Client: The target is an anti-sigma factor antagonist from an Acidobacteriota bacterium, possibly a single domain of it.

Target sequence: MMQIEVIEDESQHVVIVGLSGRMDSSNSRAFEEKMVNLIQAGKTRMVVDCAQLQYISSAGLRVFLMAAKQLTMAKGKLILASLNDDVRQVFNLTGFSSIFQICDSREEAIRNHGD

Starting minibinder: DPFAEFLRALERAAGRNFPLEQLFTFADWVAEVFYGRNGPGEDDEPEFPFLYSPEFRKFQEFLKKFLKEFLKSN

Predicted structure:
């Protein structure tokens, strides 16, 4: 089971997408739709907060990659926060850590958008 | 072995198509290794020592380059 929470920080002009649980092929489309809708609405300063994300399959990695591509085309930026060790190792071994800025906390990720 | 299959696909696709689907098959295998580890060998040796080899590190450099180029492609 996965839950997606969207928080818009108007003072920092950042959208935070919080993921909870396990992301796989049964639920990754919901995450994709949220990301696409936000990007198409012009929300190009984004943080995905993974503090409660326990598992990610390739279906979830596909969404991260496509969102990164769309944000690159829109001249925006996607920052990831709070990957646990297991999820981070998946990102490391697949090379995904090389194309994302990854921060230890949601607060750090928000600050890095403001630089 | 999804990793060996992916390497063969890269060799066939050199200068043609990038095998994105094979990358995601490999990613699922990696995820299974790190989430589904139940009962490694009796001495708790690293289950997949290839993941720590210089050969795999060279493979990771190919993955990083591919992903960066994929993000830039239109």
């Amino acid at each position: 089971m996965m839950q997606i929470e969207v928080i818009e920080d108007e003072s920092q002009h950042v959208v935070i997408v919080g993921l909870s649980g396990r992301m796989d092929s049964s639920n990754s489309r919901a995450f994709e739709e949220k990301m696409v809708n936000l990007i198409q609405a012009g929300k190009t300063r984004m943080v995905v907060d993974c503090a409660q994300l326990q598992y990610i399959s390739s279906a979830g990695l596909r969404v991260f990659l496509m969102a990164a591509k769309q944000l690159t085309m829109a001249k925006g930026k996607l920052i990831l926060a709070s990957l646990n060790d297991d999820v981070r190792q998946v990102f490391n071994l697949t090379g995904f850590s090389s194309i994302f800025q990854i921060c230890d906390s949601r607060e750090e990720a928000i600050r890095n958008h403001g630089d | 072995d999804p990793f060996a299959e992916f390497l063969r696909a890269l060799e066939r696709a050199a200068g043609r198509n990038f095998p994105l689907e094979q990358l995601f098959t490999f990613a699922d295998w990696v995820a299974e290794v790190f989430y589904g580890r139940n009962g490694p060998g009796e001495d708790d040796e690293p289950e997949f020592p290839f993941l720590y080899s210089p050969e795999f590190r060279k493979f990771q450099e190919f993955l990083k380059k591919f992903l960066k180029e994929f993000l830039k492609s239109n």

How does this design sit?

Consultant: Mainly through its second and fourth helices. In the second, F24 lies against target S58, L61, R62 and F96, E21 forms a salt bridge with target R62, and V30, F34 and Y35 cover the area around target V90 and L93. The fourth runs from target L93 toward L65, K69 and I99. Every structure and effect here is computed by structure prediction, with no binding measured.

Client: Each mutant is compared with the parent, the best design so far. What does the replacement K64R do in the binder?

Consultant: The modelled interaction is essentially unchanged. Arginine rests against target S98 as lysine does, with the same charge. Elsewhere, binder Y35 gains a hydrogen bond to the backbone of target D86, while binder F24 loses target F96. The parent stays.

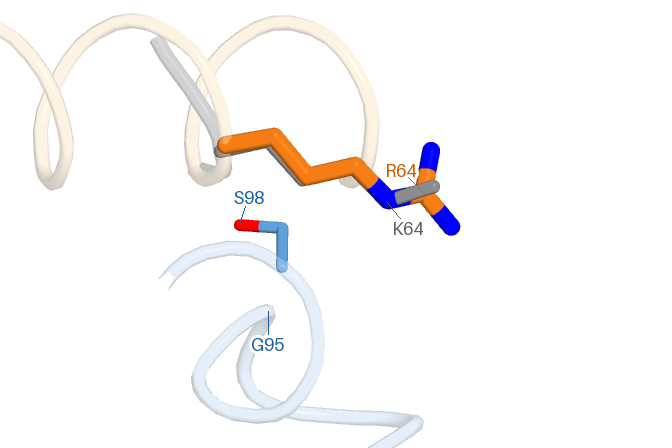
K64R beside target G95 and S98, with the old side chain gray, the new one orange and target residues blue. Dashes in these pictures mark polar contacts in a single prediction; only those that persist from model to model count as bonds in the text.

Client: What about L71Y?

Consultant: It is predicted to bind far worse. The leucine, late in the fourth helix, nestles among target A68, K69 and I99. With tyrosine, no reliable binding arrangement emerges, perhaps because the ring is too bulky.

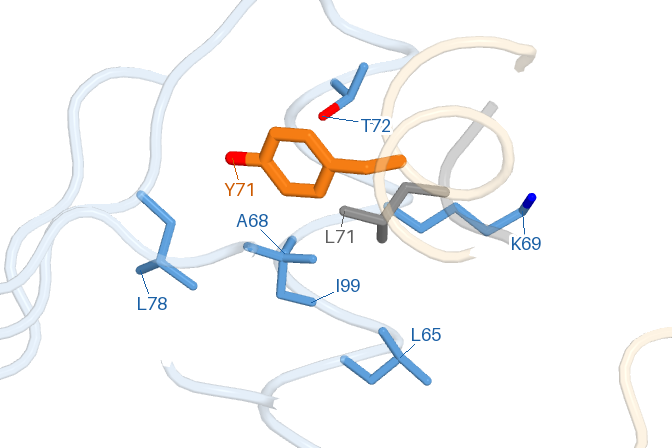
L71Y with target L65, A68, K69, T72 and I99.

Client: And K68R, in the same helix?

Consultant: No real change is expected. Lysine lies against target S98, whereas arginine only grazes S98 and I99. That contact appears to matter little, and lysine is retained.

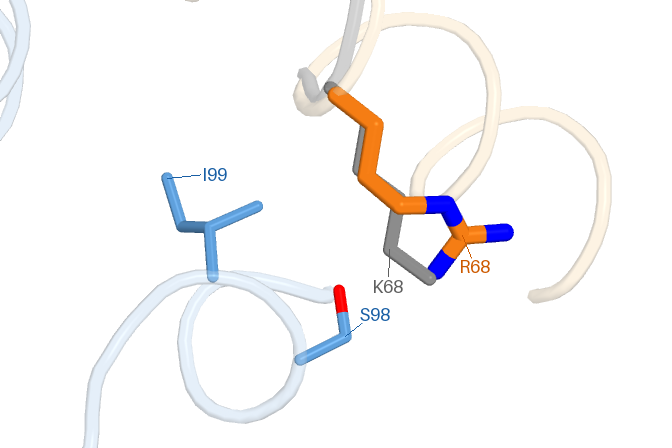
K68R near target S98 and I99.

Client: How does F26D fare?

Consultant: The modelled interaction gets much weaker. This second-helix phenylalanine only brushes target L93, yet the mutant has no dependable placement. So light a contact hardly explains that; the ring may also support the binder's own fold.

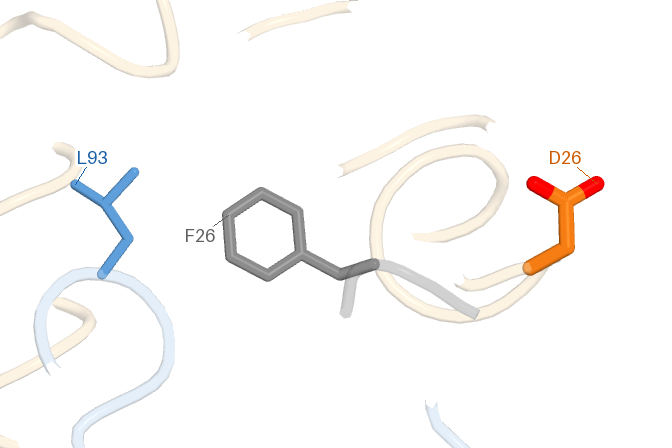
F26D overlaid on the parent's pose, beside target L93.

Client: What happens with F24D?

Consultant: That is expected to hurt. The ring fills a site formed by target S58, L61, R62 and F96, and with aspartate the docking becomes uncertain. Despite the nearby arginine, a small acid probably cannot substitute for broad nonpolar packing.

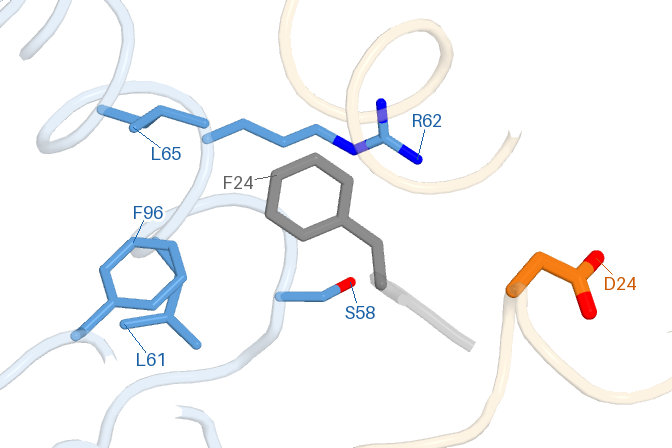
F24D overlaid on the parent's pose, with target S58, L61, R62, L65 and F96.

Client: And L71F?

Consultant: Predicted binding is far worse. Leucine's fit against target A68, K69 and I99 gives way to an unsettled complex. Phenylalanine lacks tyrosine's hydroxyl, so the likely problem for both is the size or shape of the ring.

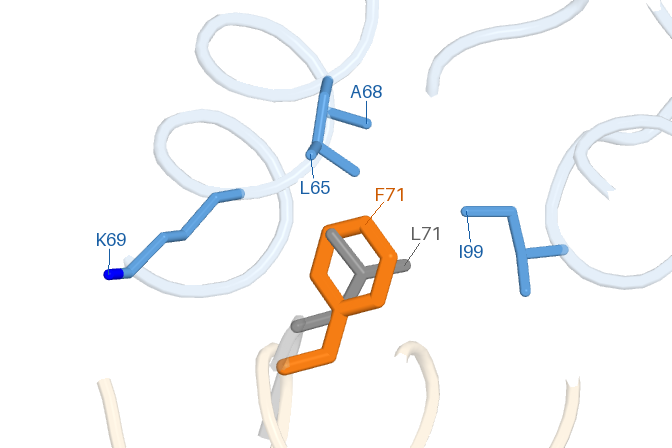
L71F among target L65, A68, K69 and I99.

Client: What does A31Y do?

Consultant: It is predicted to bind about as well as the parent. Alanine, in the second helix, scarcely reaches target I56 and V90, while tyrosine packs against both and Y55. However, binder D28 loses its packing on target S58, and binder L67 loses target L65, which may cancel the gain. Alanine stays for now.

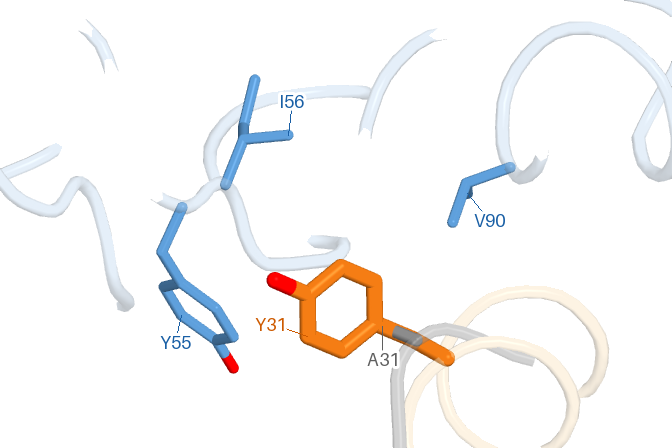
A31Y with target Y55, I56 and V90.

Client: And A31I?

Consultant: The modelled interaction gets stronger. Where alanine makes only glancing contact, isoleucine meets target Y55, S57, S58 and V90. Binder F24, F34 and L51 also pick up target L65, V90 and L93, respectively, although binder D28 loses its hydrogen bond to the target S58 backbone and binder L63 leaves target T94. A compact branched chain seems to fill this space better than a methyl or a large ring. This mutant becomes the parent.

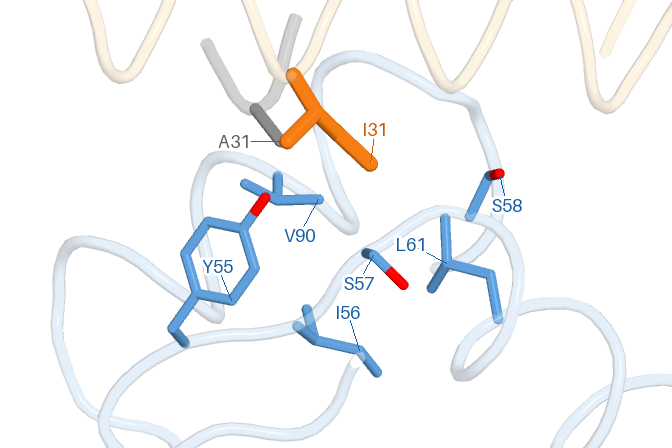
A31I with target Y55, I56, S57, S58, L61 and V90.

Client: How about L20Y?

Consultant: Its expected effect is neutral. Leucine lightly touches target L65 and M66, and tyrosine settles against L65. Meanwhile binder F70 loses target M66 and binder L71 loses target L65, so packing seems merely redistributed. Leucine remains.

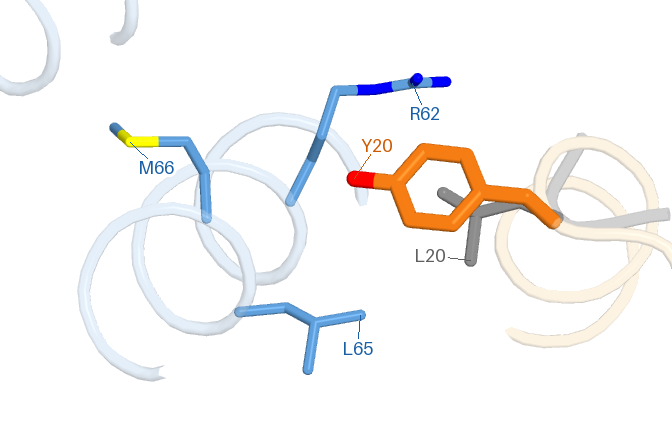
L20Y near target R62, L65 and M66.

Client: What comes of Q60L?

Consultant: It is predicted to bind far better. Glutamine, in the fourth helix, hydrogen-bonds to the backbone of target N92, while leucine instead packs against target L93. Covering that hydrophobic side chain is plausibly worth more than a polar bond that competes with water. The gain comes despite binder L67 losing target L65 and F96, and binder L71 losing target L65. The parent now carries A31I and Q60L.

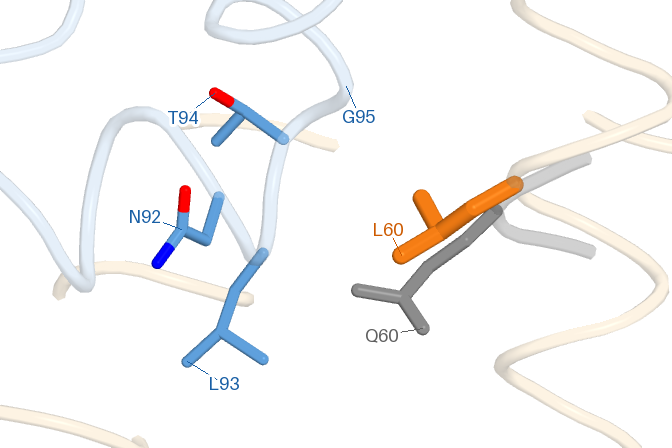
Q60L beside target N92, L93, T94 and G95.

Client: What about A14L, in a binder loop?

Consultant: It is expected to hurt badly. Neither residue keeps a steady hold on the target, but binder L20, L23 and Y35 lose target M66, F96 and D86, respectively. The effect looks indirect, perhaps through a shift in the binder's own packing.

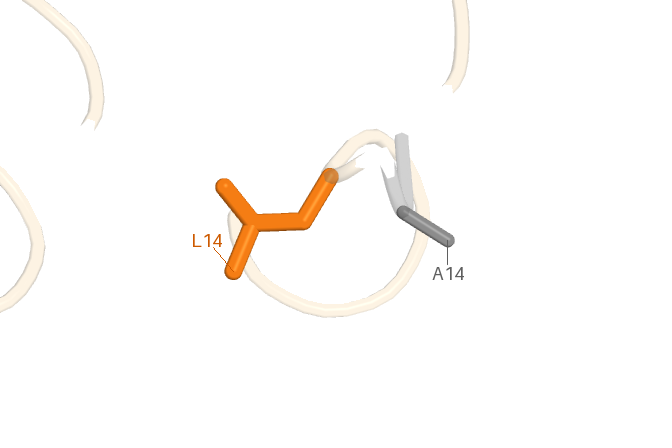
A14L, with no target residue close enough to be drawn.

Client: And A27V?

Consultant: The modelled interaction becomes much weaker. This second-helix alanine sits just within reach of target S58, L61 and T94, and valine leaves the binder without a credible docking position. There is probably no room for branching here, and valine also favors helices less.

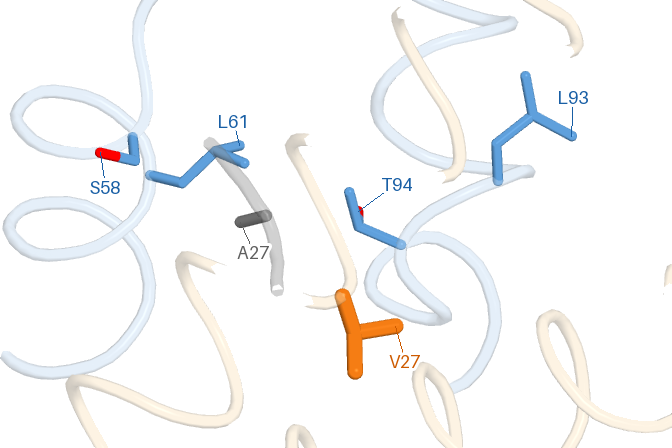
A27V overlaid on the parent's pose, with target S58, L61, L93 and T94.

Client: What does N17K do?

Consultant: Predicted binding holds level. Neither asparagine nor lysine at this loop position makes lasting contact with the target, so the added charge has no evident partner. The parent is unchanged.

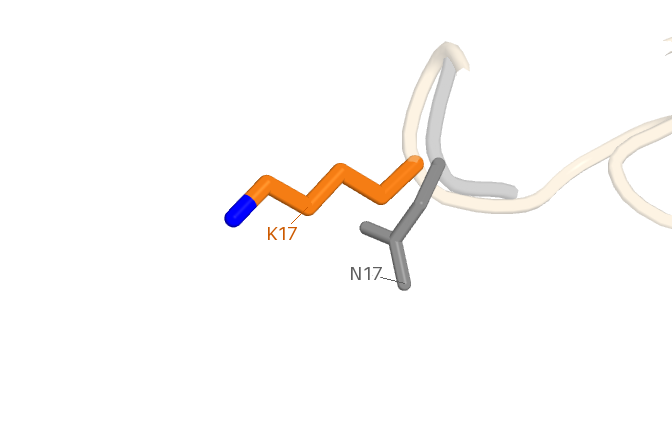
N17K, with no target residue near enough to show.

Client: How does Y35R turn out?

Consultant: This mutant is predicted to bind worse. Tyrosine lies across target Y55, D86 and V90. Arginine keeps Y55 and hydrogen-bonds to it, but gives up the others and approaches target R22, where like charges may repel. Binder L20 also loses target M66, and binder Y52 its hydrogen bond to target Q89.

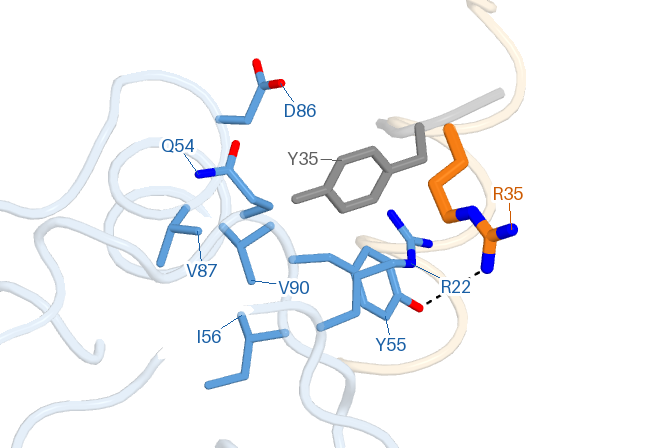
Y35R with target R22, Y55, D86 and V90.

Client: And F70Q?

Consultant: It is expected to hurt greatly. Phenylalanine spreads over target L65, M66 and K69, with a backbone hydrogen bond to K69. With glutamine, the complex cannot be placed with confidence. Glutamine could make the same backbone bond, so the missing nonpolar surface is the likelier cause.

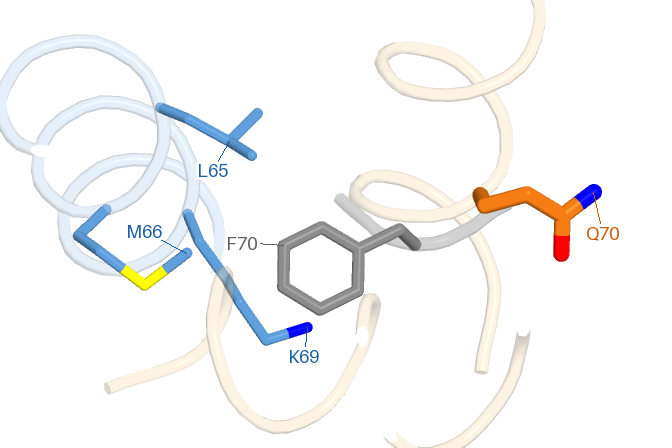
F70Q overlaid on the parent's pose, with target L65, M66 and K69.

Client: What about F34L?

Consultant: The modelled interaction gets weaker. Phenylalanine spans target D86, Q89 and V90; leucine trades D86 for L93. Binder F24 and L67 regain target S58 and F96, respectively, without making up the difference. The ring's broad face seems to suit this patch better.

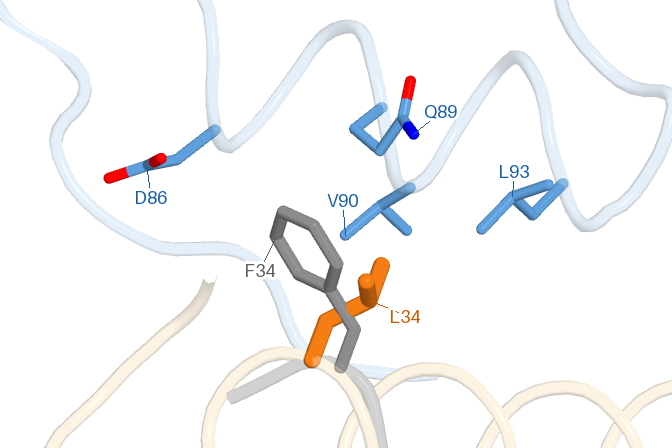
F34L with target D86, Q89, V90 and L93.

Client: What happens with L20G?

Consultant: The prediction is for far worse binding. In this parent, leucine rests on target M66, and glycine yields no trustworthy arrangement. Since tyrosine is tolerated in an earlier parent, the position may simply need a substantial side chain. Glycine may also loosen the second helix.

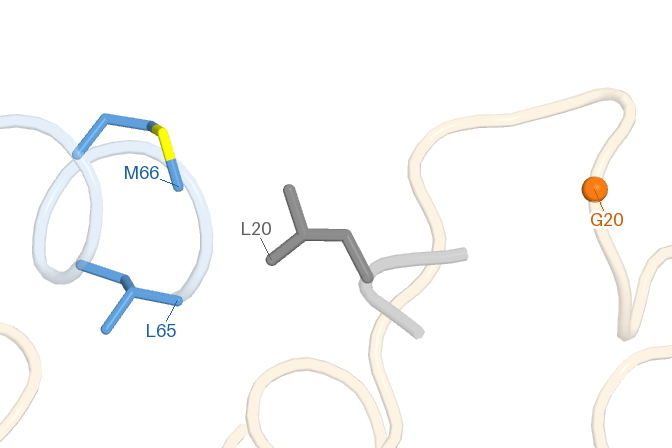
L20G overlaid on the parent's pose, near target L65 and M66.

Client: And L71Y on the current parent?

Consultant: Again the modelled interaction is much weaker. Leucine still fits against target A68, K69 and I99, and tyrosine again leaves the docking unresolved. The replacements at binder positions 31 and 60 apparently make no room for a ring here.

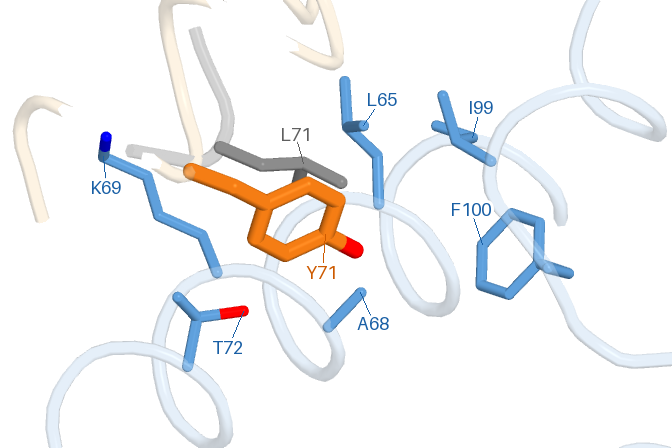
L71Y overlaid on the parent's pose, with target L65, A68, K69, T72, I99 and F100.

Client: How does F26N fare?

Consultant: It is predicted to bind worse. Phenylalanine now packs against target T94, whereas asparagine makes no stable contact. Binder L67 regains target L65 and F96, but binder L20 loses target M66. Together with aspartate's result, this suggests that small polar residues cannot do the ring's job, whether against the target or within the binder.

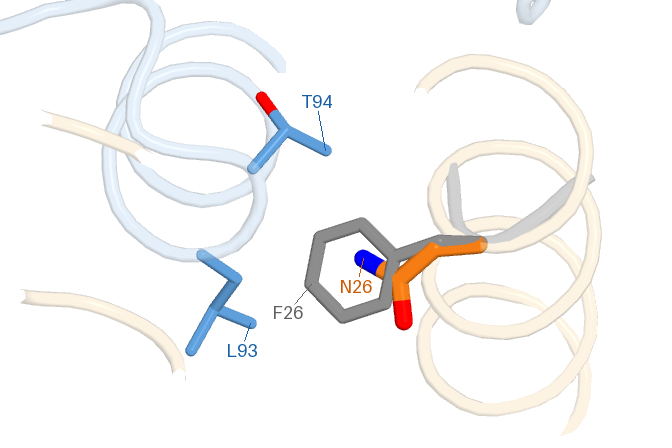
F26N beside target L93 and T94.

Client: Which design comes out best overall?

Consultant: The one carrying A31I and Q60L. It is predicted to bind far better than the start, and its interface is modelled with confidence.

Final sequence: DPFAEFLRALERAAGRNFPLEQLFTFADWVIEVFYGRNGPGEDDEPEFPFLYSPEFRKFLEFLKKFLKEFLKSN

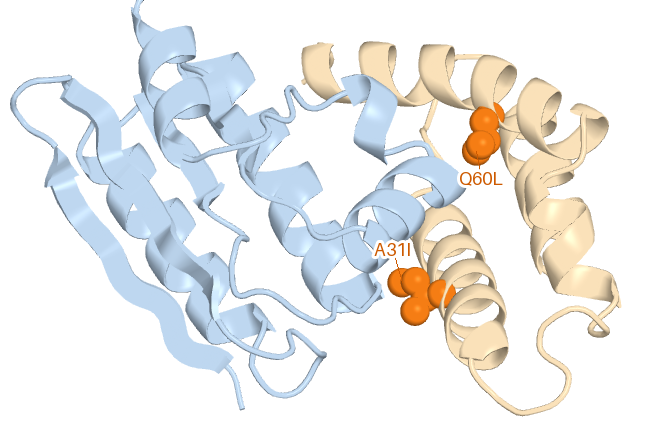
The whole final complex, with the target pale blue, the binder pale orange and side chains that differ from the start as orange spheres.

Client: So what does this target want from a binder?

Consultant: The predictions favor hydrophobic side chains sized to each site. On the binder, that means isoleucine at 31 against target Y55 and V90, and leucine at 60 against target L93. They favor keeping aromatic rings at binder 24 for target L61 and F96, 26 for T94, 34 and 35 for the patch around V90, and 70 for L65 and M66. Binder 71 suits leucine, 20 needs some bulk, and 14 and 27 do best left as alanine.

The binder's E21 salt bridge to target R62 and its D28 and S73 hydrogen bonds to target S58 and K69 persist, though no replacement tests them. Swaps to basic residues at binder 17, 64 and 68 make little predicted difference.

The predictions argue against rings at binder 71, polar residues at 24, 26 or 70, glycine at 20, and positive charge at 35, close to target R22.